# Designing a minibinder for a Mycena monooxygenase

Our target is the antibiotic biosynthesis monooxygenase from Mycena.

Target sequence: MPSSEVSLALFVPLIAKTDRVDDVAGFLGKGYELVQAEPDTIQWFGAKYDDHTPPTFLILDTFRAEEGRGAHLTGKVAEALLANADALLAAGPEIAKAVVLANNVRDTSAGVKNGLRVLLEAKPETVEAVREFLTGALPLVEDEPETLVWYALEFPGTNRFAIVDFFADDAGRTAHLNGEVAEALFANADMLLATPPDVKKISVVAANVKV

Starting binder: DEFAIRARVEAFADEIVKELYENFDDRTLRRYIRELRALERAAERRRGGNRRSRRLLRLLKWLIFWFRFALKHPGIDRDDFFTFLRFIVRLFRR

Co-folded model of the target and the binder:
């Protein structure tokens, strides 16, 4: 039984203007405050890509059903993002709807510090195979106690997928990168993917993890 | 029960890889798909709801899918496929 019953997500990279990086981080702090009042936004993460140019942040949030995602998209967090986009972002936000293929969410009460965001592009003929790989990886993830949060995402109508995960510290992230999920992904990348996996280290700015 | 199903898969682990490596053809793939589907159905009926039961069932479904993938893609790189198959088989033992 999964620890949460989320089935939908929004994947929202935010490309900050180079002189507004701290302001975007502050906005994510505001988003954290606002999202606490959204009972149907089950998990919400604001993160920054480590050592990335242009400076880029990520909002990832999850929902049990379309009604909750719809409420979030018309809610105060979304309103604030759109109201501030011209001032803060080098390009308008692209809000990507995703399906949660699989997830594992452990106790995060001690906090999550960092994570990984992995983009995957299937070959046209292997979309089903990538989907099956990601769902089949869940047992491996369940055996990684330091992988506190893990999502496999599909962007419907595309060949694109993502893995987003979060850890308490650098040791947990390193254990995951050296673990069986990572090994299996890279062992079958040439068979399944049009391009190599696009792996980014990320640092958590704020997280609201409801169950 | 799931112990019996798991034990059966583990007993076939090296034999499955060796036989399929020596006889990588549609006939052998279809035979193992039939055997794995029988194990899958047995696991579905006896599912205990715990993590270990869910893991066994997911791995069986994963193996069945990948064998069917090999049938659909006869030009698959054989070394890549067997490298990945050995990873899956090891997962049953962990």
């Amino acid at each position: 039984m999964p620890s949460s019953e989320v089935s939908l997500a929004l994947f929202v990279p935010l490309i900050a203007k180079t002189d507004r990086v701290d302001d975007v981080a502050g906005f994510l702090g505001k988003g954290y405050e606002l999202v606490q009042a959204e009972p149907d936004t089950i998990q919400w993460f604001g993160a920054k890509y480590d050592d990335h140019t242009p400076p880029t942040f990520l909002i990832l949030d999850t929902f049990r059903a379309e009604e909750g995602r719809g409420a979030h998209l018309t809610g105060k967090v979304a309103e604030a993002l759109l109201a501030n986009a011209d001032a803060l972002l080098a390009a308008g936000p692209e809000i990507a709807k995703a399906v949660v293929l699989a997830n594992n969410v452990r106790d995060t009460s001690a906090g999550v510090k960092n994570g990984l965001r992995v983009l995957l592009e299937a070959k046209p003929e292997t979309v089903e195979a990538v989907r099956e790989f990601l769902t089949g990886a869940l047992p491996l993830v369940e055996d990684e106690p330091e992988t506190l949060v893990w999502y496999a995402l599909e962007f419907p109508g595309t060949n694109r997928f993502a893995i987003v995960d979060f850890f308490a510290d650098d040791a947990g992230r390193t254990a995951h990168l050296n673990g069986e999920v990572a090994e299996a992904l890279f062992a079958n990348a040439d068979m399944l993917l049009a391009t190599p996996p696009d792996v980014k280290k990320i640092s958590v700015v704020a997280a609201n993890v409801k169950v | 029960d799931e112990f019996a199903i798991r034990a059966r898969v583990e007993a076939f682990a090296d034999e499955i890889v060796k036989e399929l490596y020596e006889n990588f053809d549609d006939r052998t793939l279809r035979r193992y798909i039939r055997e794995l589907r029988a194990l899958e159905r047995a696991a579905e009926r006896r599912r205990g709801g715990n993590r270990r039961s869910r893991r066994l069932l997911r791995l069986l479904k994963w193996l069945i899918f990948w064998f069917r993938f090999a049938l659909k893609h006869p030009g698959i790189d054989r070394d890549d496929f067997f490298t990945f198959l050995r990873f899956i088989v090891r997962l049953f033992r962990r």

Every structure and outcome here reflects how a computer model sees the interface, and none comes from a laboratory measurement.

## The two contact helices

We begin with R55G and D80L, and this mutant is predicted to bind more weakly than the starting design. Originally, the binder's Arg55, on helix 3, lies against the target's Pro139, hydrogen bonds to its backbone and forms a salt bridge with Asp143. Binder Asp80, on helix 4, only grazes target Asp190. The mutant cannot be placed reliably, so its contacts are unknown. Glycine gives up the charge and tends to loosen a helix, but either mutation could be responsible. The starting design remains our template, the best so far, on which each mutant is built.

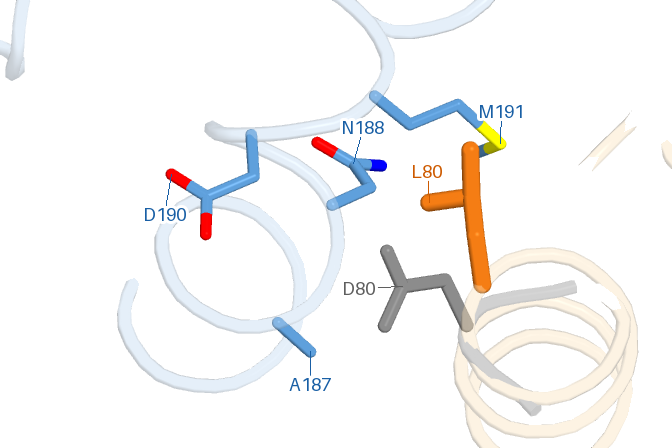
D80L is laid onto the earlier design's pose near target Ala187, Asn188, Asp190 and Met191, with the old side chain gray, the new one orange and target residues blue. Here and below, any dashes link polar atoms that lie close in one sampled model; the description keeps to bonds found in a majority of the models.

## The middle of helix 3

With R58Q and W66F, predicted affinity increases sharply. Binder Arg58 rests on target Pro139 and hydrogen bonds to the backbone of Thr135; glutamine gives up that bond and lies across Gly136 and Pro139. At binder position 66, tryptophan contacts Ala129, Phe133 and Leu192, while phenylalanine settles against Met191 and Leu192. The smaller ring may fit this hydrophobic patch more comfortably. Elsewhere, binder Arg54 gains a salt bridge to Glu142, and Asp80 moves up against the like-charged Asp190. We cannot divide the credit, and both mutations enter the template.

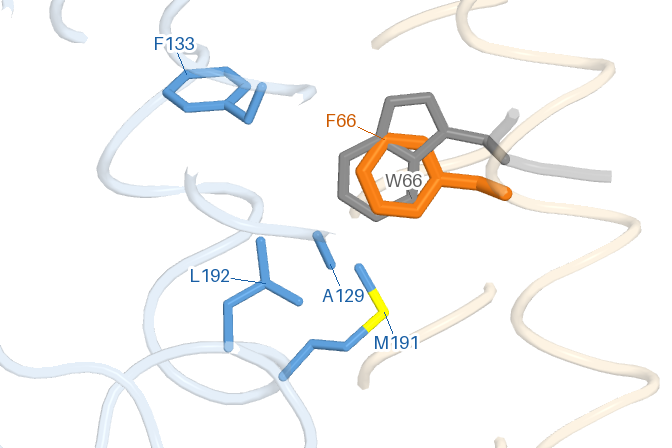
W66F is shown with target Ala129, Phe133, Met191 and Leu192.

Now take Q58N alone: the modelled interface deteriorates. Asparagine offers the same amide as glutamine on a chain one carbon shorter. It still meets the target's Pro139 but loses Gly136, which suggests that reach matters here. Glycine leaves a shallow spot on a helix surface, and the longer side chain can cover it. We keep Gln58.

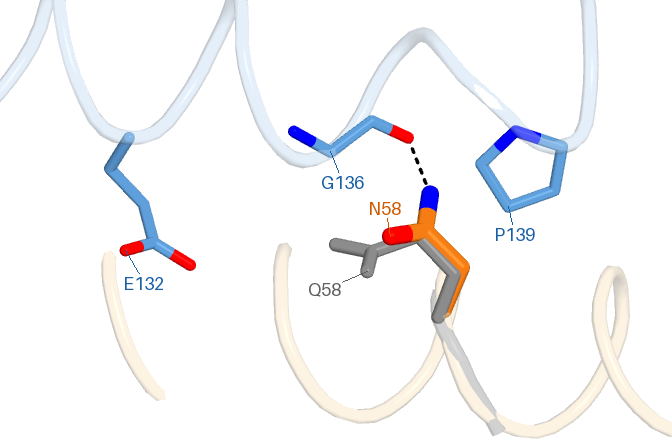
Q58N is shown with target Glu132, Gly136 and Pro139.

## Helix 4 and the central aromatic rings

Together, F87V and L91Q are predicted to stabilize the complex. Binder Val87 touches the same target residues as the phenylalanine it replaces, Glu183, Ala184 and Ala187, so a large ring seems unnecessary. Leu91 contacts Leu140 and Glu180; glutamine lets go of Leu140 and adds a hydrogen bond to the Glu180 backbone, a sensible use of an amide at a polar edge. Meanwhile, binder Phe84 picks up Ala184, and Asp80 eases away from Asp190 and Met191. The gain belongs to the pair, and we carry both forward.

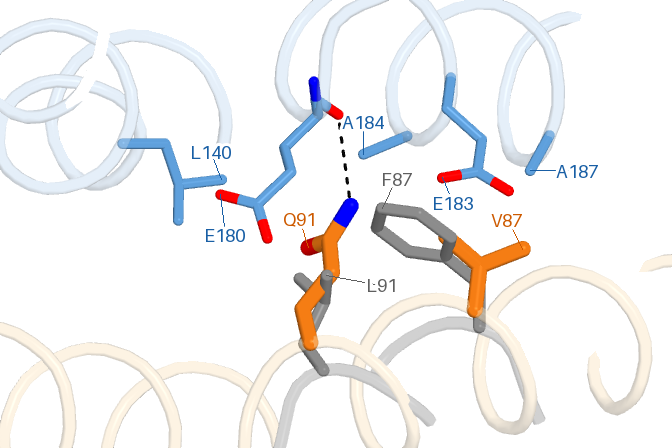
F87V and L91Q are shown with target Leu140, Glu180, Glu183, Ala184 and Ala187.

The mutant carrying F65H and F84Y is predicted to bind far more weakly. In the template, binder Phe65 lies along target Glu128, Ala129 and Glu132, and Phe84 nestles among Phe133, Ala184, Ala187, Asn188 and Met191. Both replacements are more polar, and burying a polar group is costly unless it finds a partner. That explanation is only plausible, since the model finds no dependable arrangement for this complex. Both phenylalanines stay.

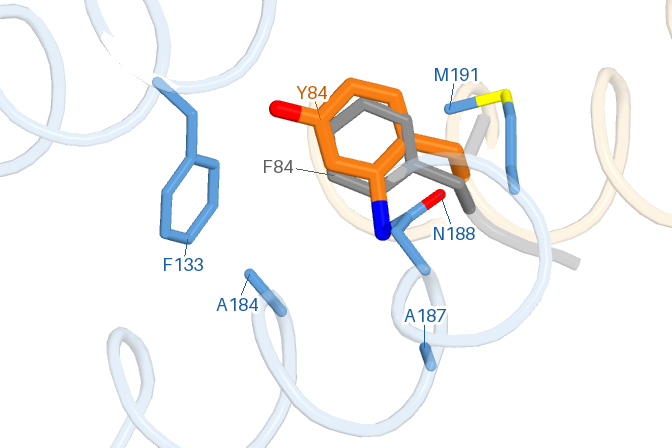
F84Y is shown with target Phe133, Ala184, Ala187, Asn188 and Met191.

What about T83R with Q91R? Predicted affinity decreases steeply. Binder Arg83 touches target Ala187, just as threonine does, and adds no salt bridge. Arg91 stays against Glu180 but trades glutamine's backbone hydrogen bond for a salt bridge. That sounds like a fair exchange, and the contacts do not explain so large a drop. Evidently a new charge pair is no guarantee of a better prediction. The template is unchanged.

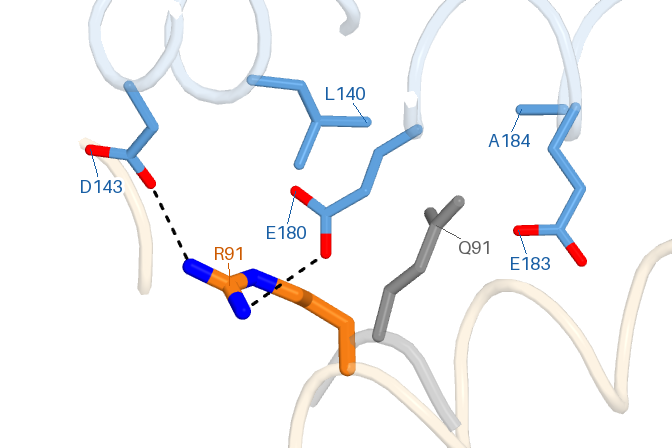
Q91R is shown with target Leu140, Asp143, Glu180, Glu183 and Ala184.

Next come V87T and Q91Y, which are predicted to destabilize the complex. Threonine resembles valine with a hydroxyl in place of one methyl, and at binder position 87 it keeps target Glu183 and Ala187 but loses Ala184. Tyr91 preserves glutamine's contacts with Glu180 and also hydrogen bonds to Glu183. Further off, binder Phe84 loses Ala184 too, while Arg51 gives up its packing against Asp143, bonds to the Glu142 backbone and approaches the like-charged Arg106. Poorer coverage of Ala184 may outweigh the added bonds. We retain Val87 and Gln91.

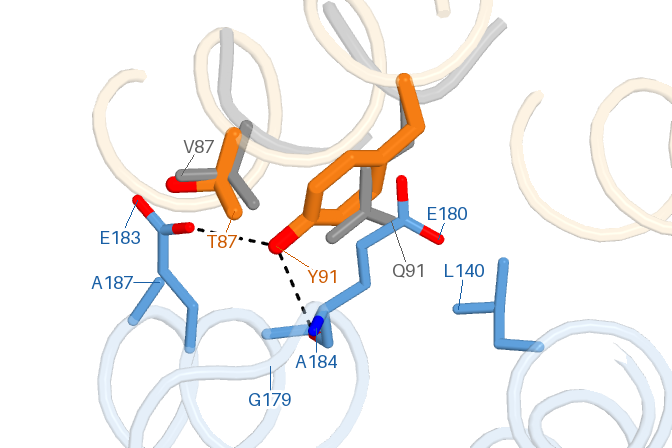
Q91Y and V87T are shown with target Leu140, Gly179, Glu180, Glu183, Ala184 and Ala187.

With T83K on its own, the modelled interface improves. The binder's lysine preserves threonine's contact with target Ala187 and reaches Asp190 to form a salt bridge. Its hydrocarbon stem suits the alanine, and its charged tip suits the aspartate. The earlier Arg83 makes no such bridge in its double mutant, so placement probably matters as well as charge. Lys83 joins the template.

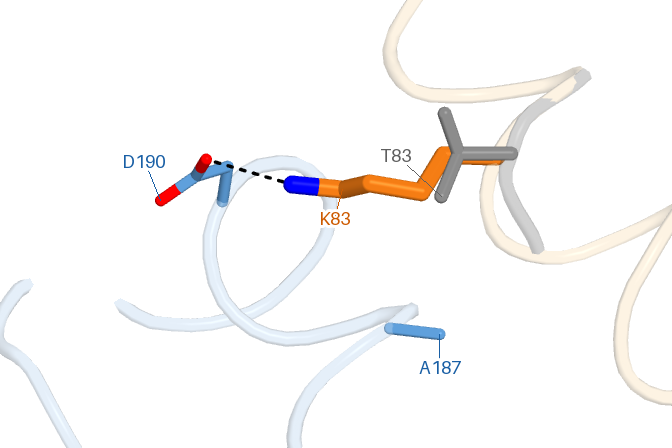
T83K is shown with target Ala187 and Asp190.

## Around the rim of the interface

Combining N50S with F65Y gives a mutant that is predicted to bind more weakly. Binder position 50 sits in a loop and makes no lasting target contact as either residue. Tyr65 keeps Ala129 and Glu132 and hydrogen bonds to the Ala129 backbone, but loses phenylalanine's contact with Glu128. Binder Trp62 also loses its hydrogen bond to the Glu132 backbone, and Asp80 presses against Asp190. Suspicion falls on the tyrosine, though this pair cannot settle the matter. Neither mutation is kept.

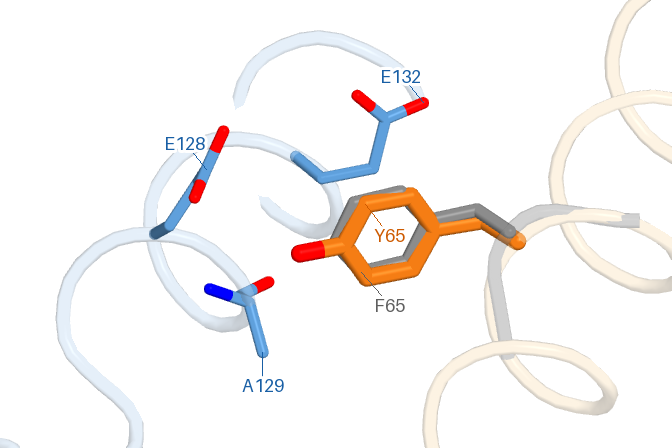
F65Y is shown with target Glu128, Ala129 and Glu132.

For R54K with K83W, predicted affinity decreases. Binder Lys54 maintains arginine's salt bridge to target Glu142. Trp83 still covers Ala187, but its uncharged ring cannot replace lysine's salt bridge to Asp190. That loss is the likelier cause, given the predicted gain from T83K alone, although Lys54 may contribute. Arg54 and Lys83 stay.

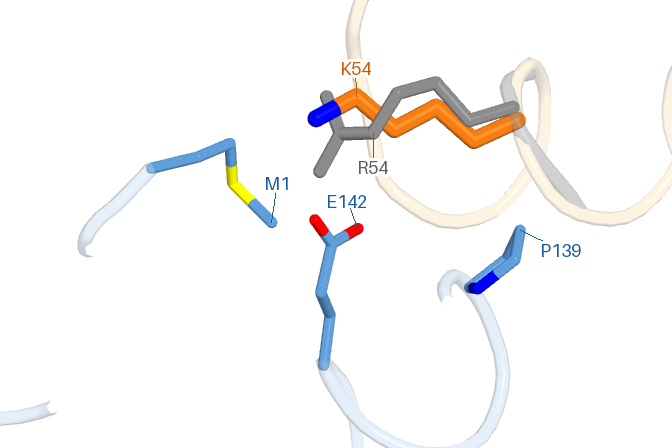
R54K is shown with target Met1, Pro139 and Glu142.

F65Y by itself is predicted to destabilize the complex. Again the binder's tyrosine bonds to the backbone of target Ala129 and loses Glu128, and again Trp62 loses its bond to Glu132. New packing elsewhere, of binder Arg51 on Glu142, Arg55 on Leu140 and Trp62 on Ala184, does not make up for it. So the extra hydroxyl is enough to lower the prediction, perhaps because satisfying it shifts the ring and disturbs Trp62, a turn away. We keep Phe65.

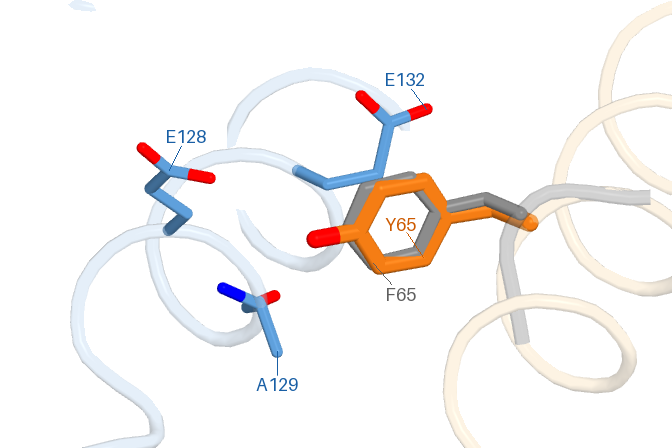
F65Y, as a single mutation, is shown with target Glu128, Ala129 and Glu132.

When we introduce R55Y and K72R, the modelled interface deteriorates. In the current template, binder Arg55 forms salt bridges with target Asp143 and Glu180. Tyrosine abandons these and rests on Leu140. At binder position 72, lysine merely brushes Glu128, whereas arginine forms a salt bridge with it. That peripheral gain apparently cannot repay the loss of a positive charge between acidic residues. The template stands.

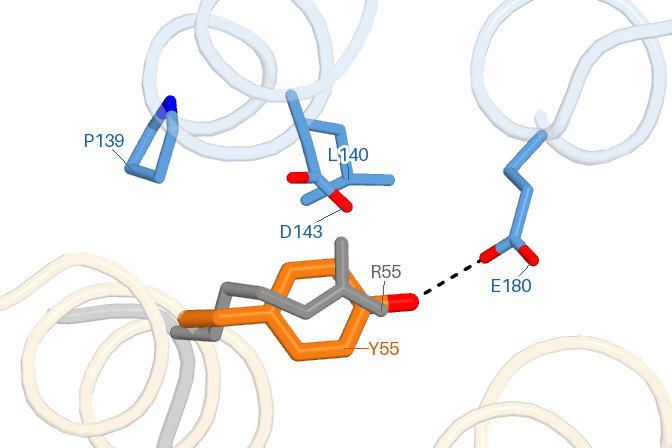
R55Y is shown with target Pro139, Leu140, Asp143 and Glu180.

R55Q paired with F65L is predicted to destabilize the complex severely. Glutamine cannot reproduce the salt bridges from binder Arg55 to Asp143 and Glu180, and leucine lacks the flat face that Phe65 lays along Glu128, Ala129 and Glu132. With no trustworthy model of the bound mutant, we can only infer these losses and cannot apportion them. We adopt neither mutation.

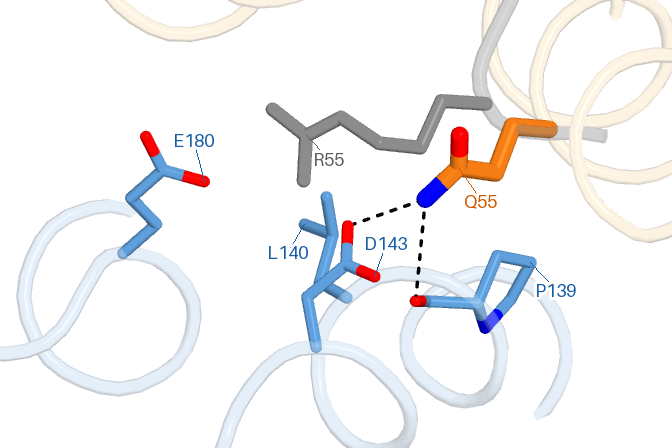
R55Q is shown with target Pro139, Leu140, Asp143 and Glu180.

## Helix 1

F3E and F12V leave predicted affinity essentially unchanged. Both positions lie on the binder's first helix and have no persistent contact with the target before or after mutation, which probably explains the indifference. This tells us little about their role in the binder's own folding. We continue with the same template.

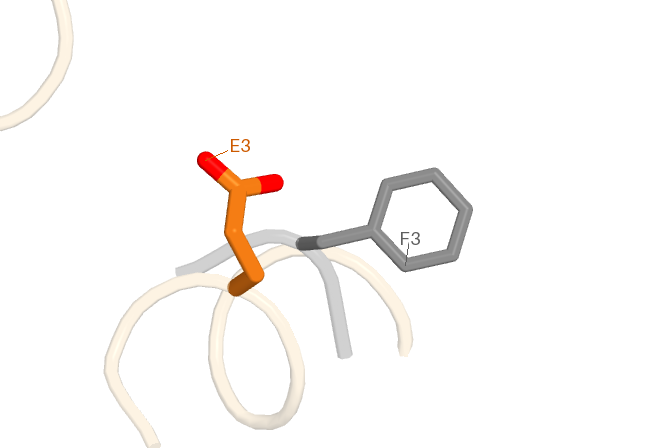
F3E is shown, with no target residue close enough to be drawn.

## The start of helix 4

With D80I, predicted affinity decreases dramatically. Binder Asp80 lies against target Met191 and near the like-charged Asp190, so removing its charge might seem helpful. Yet isoleucine only skims Ala187, Asp190 and Met191. The effects also spread: binder Phe66 leaves Met191 for Phe133, His73 loses Glu125, and Arg55 gains Pro139 but gives up its salt bridge to Glu180, which Arg90 now engages. A hydrophobic side chain here may alter how the helices sit, a reading compatible with the earlier mutant containing D80L. Asp80 stays.

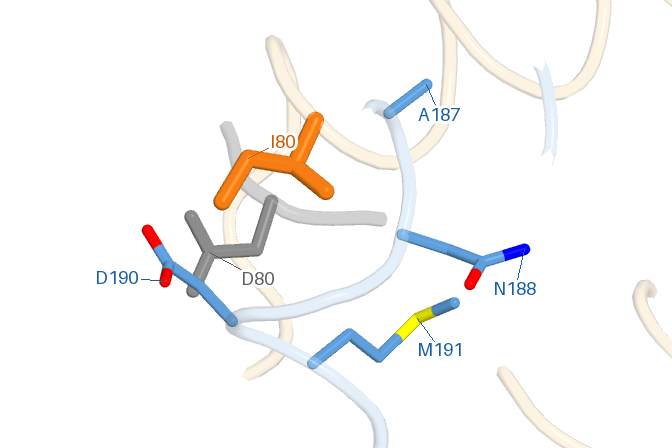
D80I is shown with target Ala187, Asn188, Asp190 and Met191.

## The whole interface

The best design overall is the template established by T83K, which also carries R58Q, W66F, F87V and L91Q. It is predicted to bind far more tightly than the starting design, and its interface is modelled with confidence.

Final binder: DEFAIRARVEAFADEIVKELYENFDDRTLRRYIRELRALERAAERRRGGNRRSRRLLQLLKWLIFFFRFALKHPGIDRDDFFKFLRVIVRQFRR

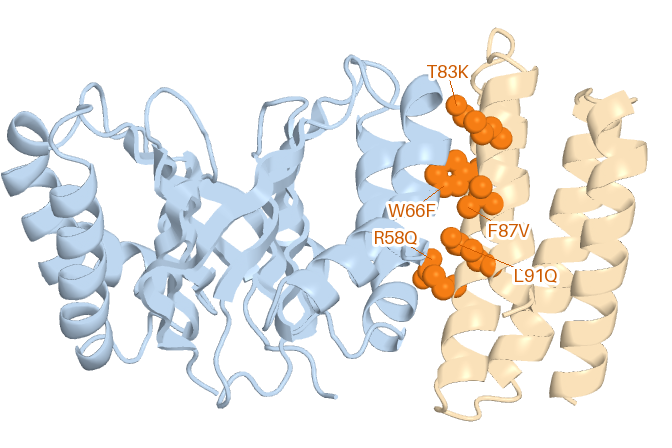
The whole final complex is shown with the target pale blue, the binder pale orange and the side chains that differ from the start as orange spheres.

So what does this target want? The predictions favor an aromatic center on binder helices 3 and 4. Trp62, Phe65, Phe66, Phe69, Phe81 and Phe84 together cover the target surface around Ala129, Phe133, Met191 and Leu192, though several of these rings are never varied. Beside them, the preferred design has a glutamine at 58 long enough to span Gly136 and Pro139, a compact valine at 87 against Ala184 and Ala187, and a glutamine at 91 bonding to the Glu180 backbone and to Glu183.

Around that center, the predictions favor positive charges that reach the target's acidic residues: binder Arg51 to Asp143, Arg54 to Glu142, Arg55 to Asp143 and Glu180, Lys83 to Asp190 and Arg90 to Glu183.

They argue against shortening Gln58, adding a hydroxyl to Phe65 or replacing Asp80 with isoleucine, each tested alone. Less directly, the double mutants caution against neutralizing positions 55 or 83, making 84 or 87 more polar, and putting arginine or tyrosine at 91. An added hydrogen bond or salt bridge is most promising when the contacts around it survive.